# Reshaping a minibinder against a bacterial AAA domain-containing protein

The binder covers an exposed β-sheet edge and the neighbouring helices of its target, a bacterial AAA domain-containing protein. Much of this surface is hydrophobic, with charged side chains along its rim.

Target sequence: METVNRILQEKITARIAPNKAVLIFGARRVGKTVMMRKIVDNYSGRTMMLNGEDYDTLALLENRSIANYRHLLDGIDLLAIDEAQNMPQIGSILKLIVDEIPGISVLASGSSSFDLLNKTGEPLVGRSTQFLLTLKSASNLNGNLNCSKELEHYAS

Starting binder, 78 residues: QIQYHIMPASSARKFLRMYREGSSVKDIVKFLEEQGMSKKEAKAALLFVAKNIEVIESFRDFIENHDNVEVAFPVSPQ

Predicted complex (target, then binder):
């Protein structure tokens, strides 16, 4: 059985362009890594795929310099970074690469650490300190908590 | 099967700003419909942002400060 949505893969691939980034957000359980691998494997140019959970990725990217990235990405047409939220200063890294490495296309994914807490089998209600910090972070933007409650009603 | 809506940086900034500033669900859904989402897709995207704001915020500076970015949001229930 084919497990990959070809229409979605083609849609994302069509948005990949030189000196442009495509950011894909989603939970880890939704086949995002498989989809990214398929896009990379079918890409017509030279590719590099990194995983933000891998310490080798940190070693490659932590020196935030144009010279480092030009050396690292020499001959690479598509840089793909899975779980990019795990990289310290990922926003600054992506900005330098997209701005300064001619011809590079970037595909990056992010997954919520919130889903990782749910995977441990601990209910959000049962982890009141962690749950409160999550709600406080969302509510620091004034009114976001109310939006979440209304939306959860809608989605149920 | 998860469906995605891909939007340019300018649209993503406004969507996320409306969420952060506490715009109503109705106003945010209306904006997302103007970006080409169905009402059902807009509600799904907004729910996703509400549940996953922390990971989205880790890319905030990049999205805010670089125009050559597109963002894919899931727009179907998981």
């Amino acid at each position: 059985m084919e497990t990959v949505n070809r229409i979605l893969q083609e849609k994302i691939t069509a948005r990949i362009a030189p000196n442009k980034a495509v950011l894909i957000f989603g939970a880890r359980r939704v086949g995002k890594t498989v989809m990214m691998r398929k896009i990379v494997d079918n890409y017509s140019g030279r590719t590099m795929m990194l995983n933000g959970e891998d310490y080798d990725t940190l070693a490659l990217l932590e020196n935030r310099s144009i010279a480092n990235y030009r050396h690292l990405l020499d001959g690479i047409d598509l840089l793909a970074i899975d779980e990019a939220q795990n990289m310290p200063q990922i926003g600054s890294i992506l900005k330098l690469i997209v701005d300064e490495i001619p011809g590079i296309s970037v595909l990056a994914s992010g997954s919520s650490s919130f889903d990782l807490l749910n995977k441990t089998g601990e209910p959000l209600v049962g982890r009141s300190t962690q749950f409160l910090l999550t709600l406080k972070s969302a509510s620091n933007l004034n009114g976001n908590l109310n939006c979440s409650k209304e939306l959860e009603h809608y989605a149920s | 099967q998860i469906q995605y809506h891909i939007m340019p940086a300018s649209s993503a900034r406004k969507f996320l700003r409306m969420y952060r500033e506490g715009s109503s669900v109705k106003d945010i859904v209306k904006f997302l419909e103007e970006q080409g989402m169905s009402k059902k897709e807009a509600k799904a995207a907004l729910l996703f942002v509400a549940k996953n704001i922390e990971v989205i915020e880790s890319f905030r500076d990049f999205i805010e400060n670089h125009d050559n970015v597109e963002v894919a949001f899931p727009v179907s229930p998981q």

The binder's second strand pairs with the backbone of target Ala21, Leu23 and Phe25, while its third helix lies across target Leu23, Phe25, Ile90 and Leu94. All structures and outcomes here are computed predictions, not laboratory measurements. Each variant is made from, and compared with, the incumbent, the best design so far.

## 1. Y19F/N52H

As far as predicted binding goes, Y19F/N52H is beneficial. Binder Asn52, in the third helix, only grazes target Ser112 and Asp115, whereas His52 rests against Ser112. In the first helix, binder Phe19 brushes target Phe131 and Leu135, where tyrosine had no lasting contact. The pose also shifts, and neither replacement can be credited alone. Both pass into the new incumbent.

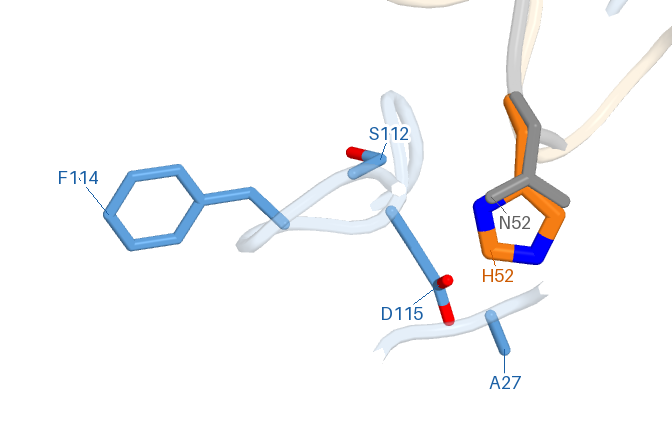
N52H, with the old binder laid onto the new pose, shows the old side chain in gray, the new in orange, and target Ala27, Ser112, Phe114 and Asp115 in blue. These views use one predicted model apiece and draw its polar contacts as dashes; the description keeps to bonds found in a majority of the models.

## 2. K43I/I56W

For K43I/I56W, predicted affinity worsens sharply. In the binder's third helix, Ile43 reaches target Ala155, where lysine had no stable partner, and Trp56 meets target Phe25 as isoleucine did. Nearby, binder Ile53 and Val55 lose target Leu116 and Gln85, respectively. The bulky tryptophan may unsettle its neighbours, though its effect is not isolated. The incumbent stays.

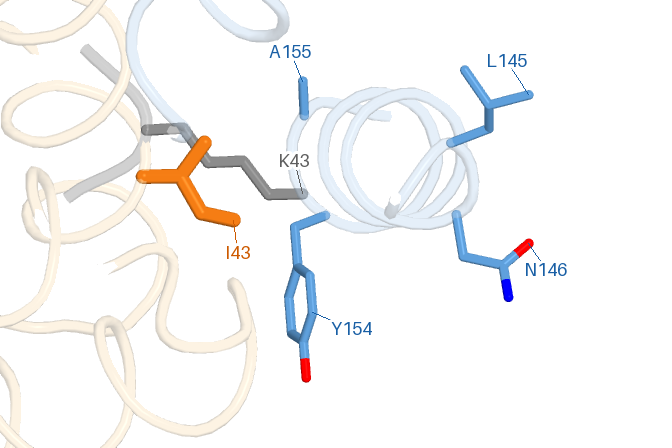
K43I is shown with target Leu145, Asn146, Tyr154 and Ala155.

## 3. E54W/F59P

Following E54W/F59P, the modelled complex is far less stable. In the incumbent's third helix, Glu54 touches target Leu116, and Phe59 fills a pocket lined by target Leu23, Phe25, Ala84, Gln85, Ile90, Leu94 and Gly110. The variant cannot be placed reliably and is dropped. Proline probably empties the pocket and disrupts the helix, although Trp54 may contribute.

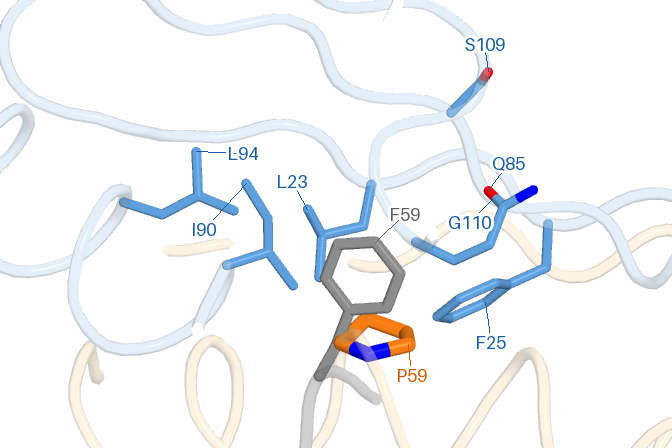
F59P is laid onto the earlier pose beside target Leu23, Phe25, Ile90 and Leu94.

## 4. E70Q

Computed binding strength for E70Q is far lower than for the incumbent, which stays. Binder Glu70, on the second strand, forms salt bridges with target Arg15 and Lys20 and backbone hydrogen bonds with target Ala21 and Leu23. Glutamine has nearly the same shape but yields no dependable pose, suggesting that the negative charge helps anchor the strand.

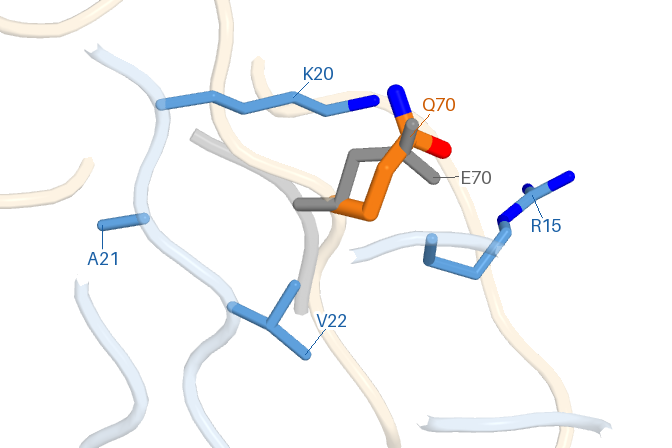
E70Q is laid onto the earlier pose beside target Arg15, Lys20, Ala21 and Val22.

## 5. E21L/K43L

With E21L/K43L, the binder is expected to hold the target about as firmly. Binder positions 21 and 43, in the first and third helices, make no lasting target contact before or after. The leucines apparently find nothing on the target to bury against, and neither is kept.

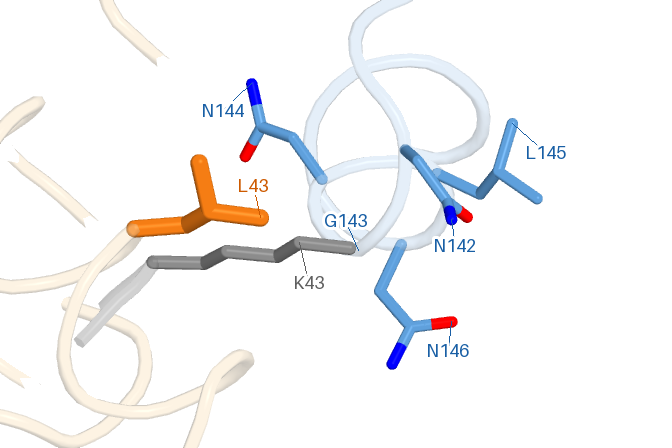
K43L is shown with the target stretch from Asn142 to Asn146.

## 6. A50Y

In terms of predicted binding, A50Y is neutral. Binder Ala50, in the third helix, skims target Leu116 and Leu135. Tyrosine reaches target Leu117, Asn144, Cys147 and Ser148 and hydrogen-bonds to the Asn144 backbone. Losses elsewhere may offset this, as binder Val69 leaves target Ala21 and binder Phe73 leaves target Phe25. The incumbent keeps alanine.

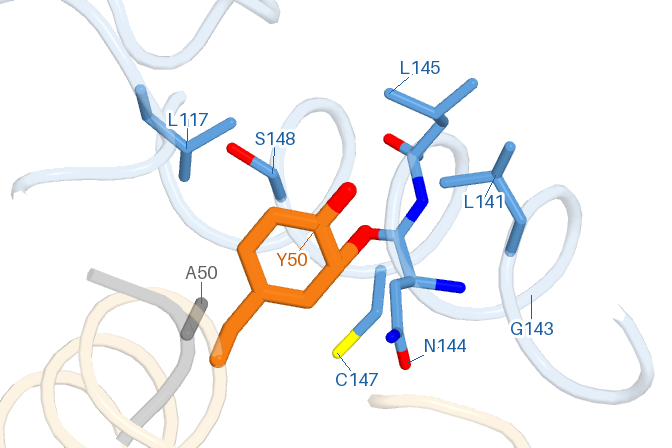
A50Y is shown with target Leu117, Asn144, Cys147 and Ser148.

## 7. F62I

For F62I, predicted affinity improves. This third-helix position keeps its contacts with target Gly91, Leu94 and Lys95 but gives up Ala21 and Leu23. Meanwhile, binder Ser58 gains a backbone hydrogen bond with target Gly91, and binder Val55 meets target Phe25. The smaller side chain may let the helix seat better. This variant becomes the incumbent.

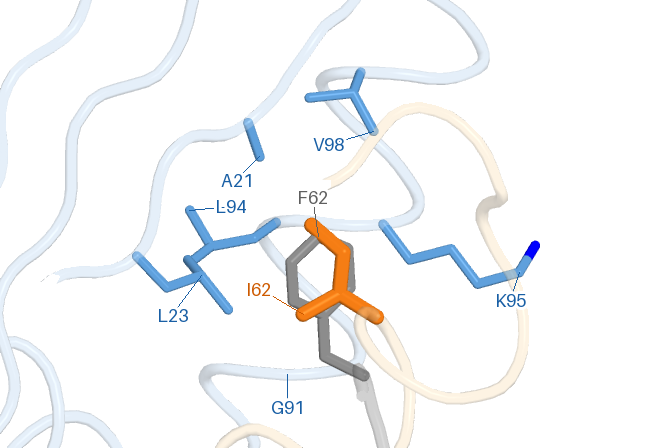
F62I is shown with target Ala21, Leu23, Gly91, Leu94 and Lys95.

## 8. F59L

Following F59L, the modelled complex is less stable. Binder Leu59 still touches target Phe25 and Ile90 but loses the rest of the pocket. Hydrophobicity alone seems insufficient in a site closely matched to phenylalanine's shape. The incumbent stays.

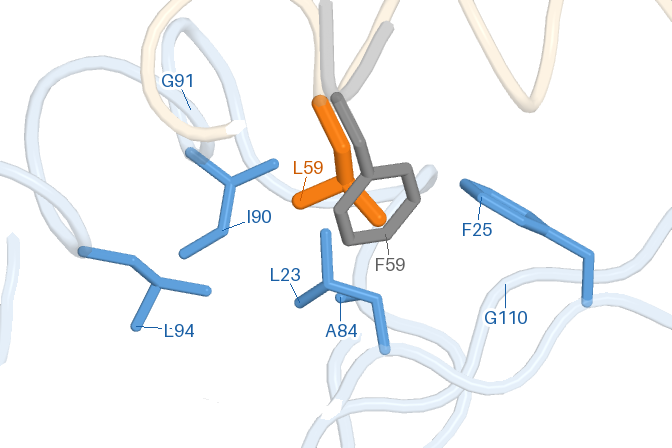
F59L is shown with target Leu23, Phe25, Ala84, Ile90 and Leu94.

## 9. E70Y

Computed binding strength for E70Y falls far below the incumbent's. No trustworthy pose emerges, and the variant is discarded. Like glutamine, tyrosine cannot reproduce the salt bridges from binder Glu70 to target Arg15 and Lys20, which again points to charge.

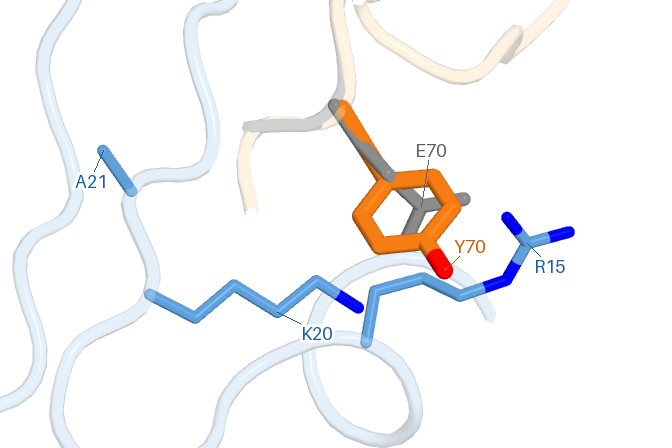
E70Y is laid onto the earlier pose beside target Arg15, Lys20 and Ala21.

## 10. Q1S/I53V

With Q1S/I53V, the binder's predicted hold is about as firm. Neither the terminal Gln1 nor the third-helix Ile53 of the incumbent steadily engages the target. Binder Ser1 merely brushes target Asn5 and binder Val53 stays disengaged, which may explain the indifference. Neither is carried forward.

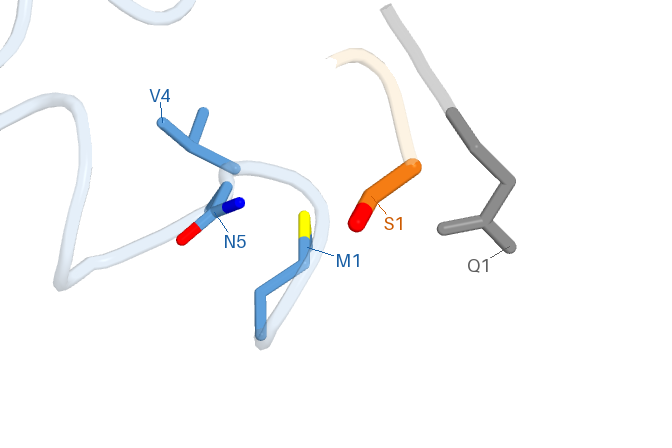
Q1S is shown with target Met1, Val4 and Asn5.

## 11. F59I/D61Y

For predicted binding, F59I/D61Y is strongly detrimental. It removes both the pocket-filling ring of binder Phe59 and the nearby Asp61, which lies against target Gly91 and Ser92 and hydrogen-bonds to the latter. Either loss could explain why no reliable pose is found. The incumbent stands.

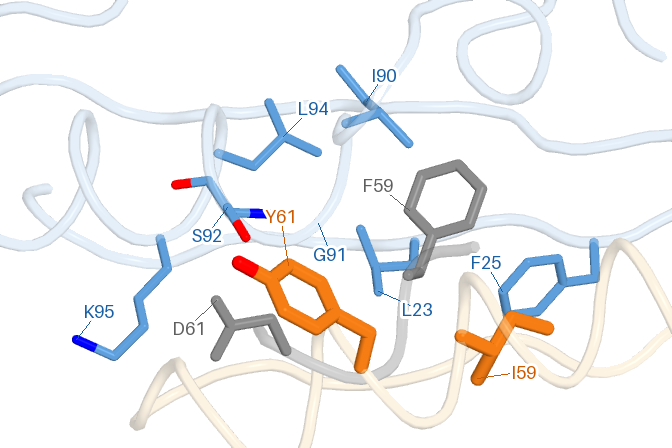
F59I/D61Y is laid onto the earlier pose beside target Phe25, Ile90, Gly91, Ser92 and Leu94.

## 12. H66T

For H66T, predicted affinity is maintained. Binder His66, in the loop before the second strand, touches target Val98 and hydrogen-bonds to target Asp99 and the Asn19 backbone. Threonine only grazes target Lys95, Val98 and Asp99. Those hydrogen bonds may be worth little, perhaps because water competes for them. The incumbent keeps histidine.

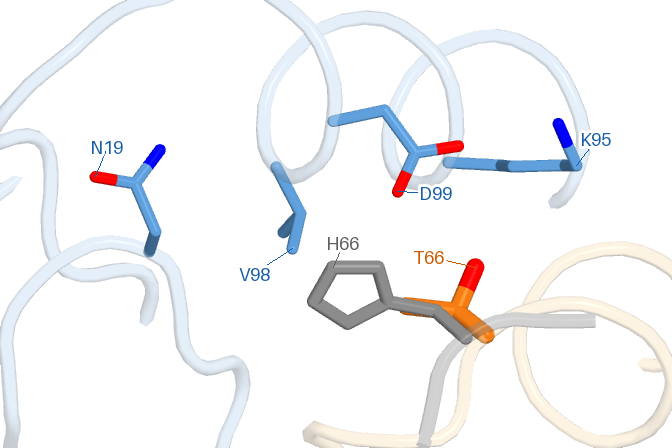
H66T is shown with target Asn19, Lys95, Val98 and Asp99.

## 13. S58K

Following S58K, the modelled complex is more stable. Binder Lys58, in the third helix, retains serine's backbone hydrogen bond with target Gly91. It also lies along target Gln85 and hydrogen-bonds to that residue's backbone. Its longer reach plausibly secures the pocket's rim. Elsewhere, binder His52 gains contact with target Ala27, and binder Leu47 with target Leu151. This variant becomes the incumbent.

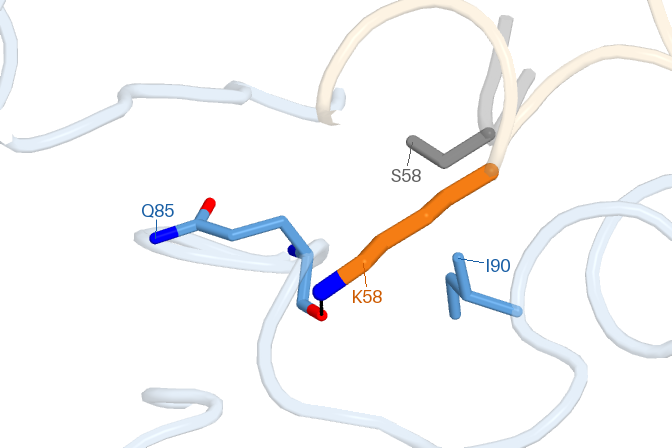
S58K is shown with target Gln85 and Ile90.

## 14. L46V/F59Y

Computed binding strength for L46V/F59Y is far lower than for the incumbent. Binder position 46, in the third helix, has no lasting contact with either side chain. Binder Tyr59 keeps the pocket contacts and adds hydrogen bonds to the backbone of target Gln85 and Ser109, but the pose shifts and binder His52 loses target Ala27. Burying the hydroxyl may cost more than its bonds repay, though Val46 could also weaken the helix. Both are dropped.

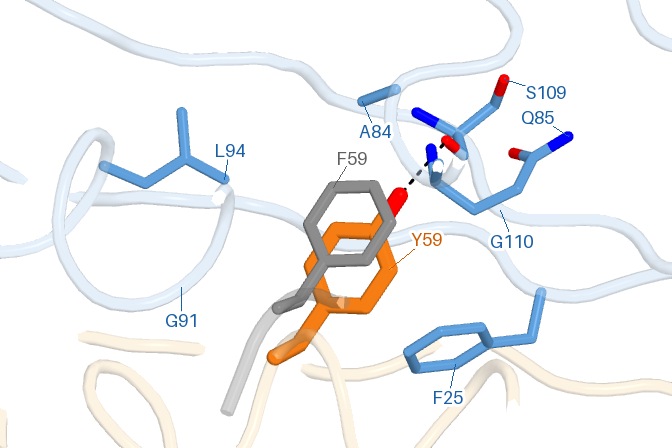
F59Y is shown with target Phe25, Gln85, Leu94 and Ser109.

## 15. F59M

With F59M, the binder is predicted to hold the target far less firmly. Binder Met59 retains target Phe25, Ala84 and Ile90 but loses Leu23, Gln85, Leu94 and Gly110. A flexible chain seems a poor substitute for the snug phenyl ring, and the incumbent stays.

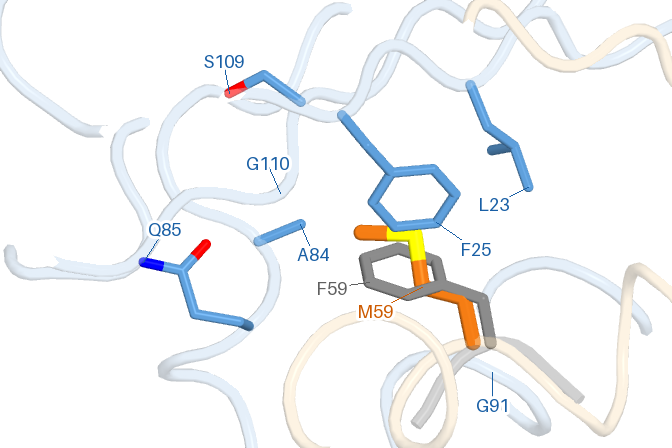
F59M is shown with target Leu23, Phe25, Ala84, Gln85 and Gly110.

## 16. I56M

As far as predicted binding goes, I56M is neutral. Both side chains reach from the binder's third helix to target Phe25, suggesting that either medium-sized hydrophobic residue serves. The incumbent keeps isoleucine.

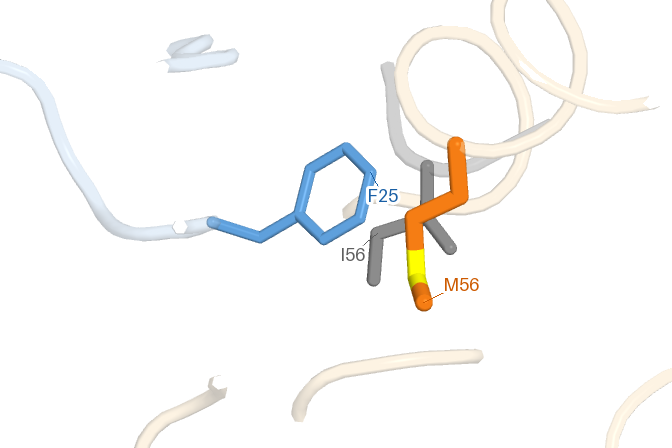
I56M is shown with target Phe25.

## 17. Q1M

For Q1M, predicted affinity worsens. Binder Gln1 lightly touches target Val4 and Asn5, while methionine settles against Val4. These contacts do not explain the decline. The replacement is not kept.

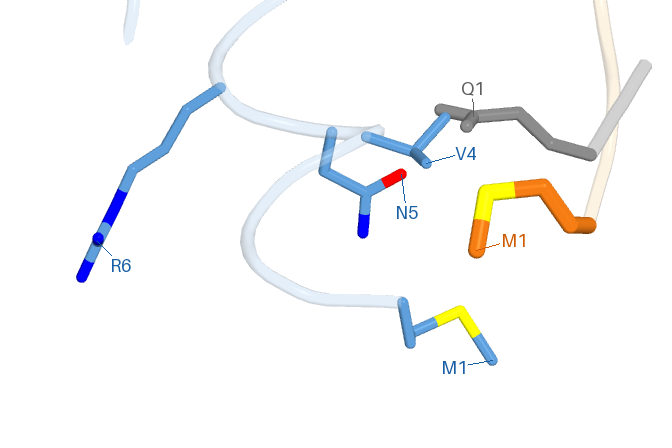
Q1M is shown with target Met1, Val4, Asn5 and Arg6.

## What the target asks of a binder

The best design overall carries Y19F/N52H/S58K/F62I. It is predicted to bind far better than the starting binder, with a confidently modelled interface.

Final sequence: QIQYHIMPASSARKFLRMFREGSSVKDIVKFLEEQGMSKKEAKAALLFVAKHIEVIEKFRDIIENHDNVEVAFPVSPQ

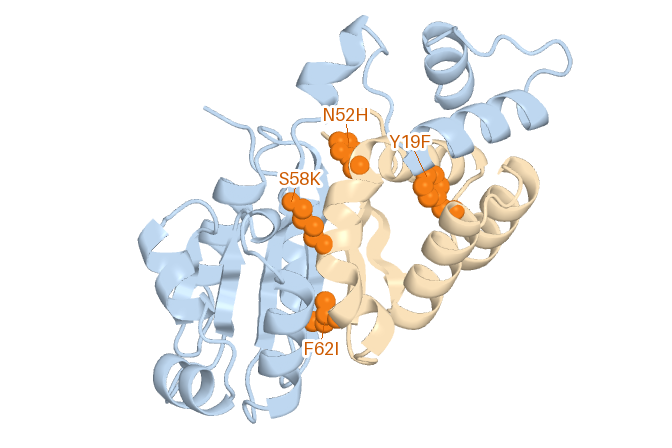
The whole final complex shows the target in pale blue and the binder in pale orange, with side chains that differ from the start as orange spheres.

The predictions favor a binder with two anchors. Phe59 fills the hydrophobic pocket around target Leu23, Phe25, Ile90 and Leu94. Glu70, on a strand paired with the target's sheet edge, presents a negative charge to target Arg15 and Lys20.

Around these anchors, they favor isoleucine over phenylalanine at binder position 62 and a lysine at 58 long enough to engage target Gln85. Binder His52, against target Ser112, and binder Phe19 are supported only as a pair. Binder positions 50, 56 and 66 accept tyrosine, methionine and threonine, respectively, without predicted gain, so added contacts are no guarantee of improvement.

The predictions argue against methionine at binder position 1 and the K43I/I56W combination. Above all, they argue against neutralizing Glu70 or replacing Phe59, even with residues that look conservative.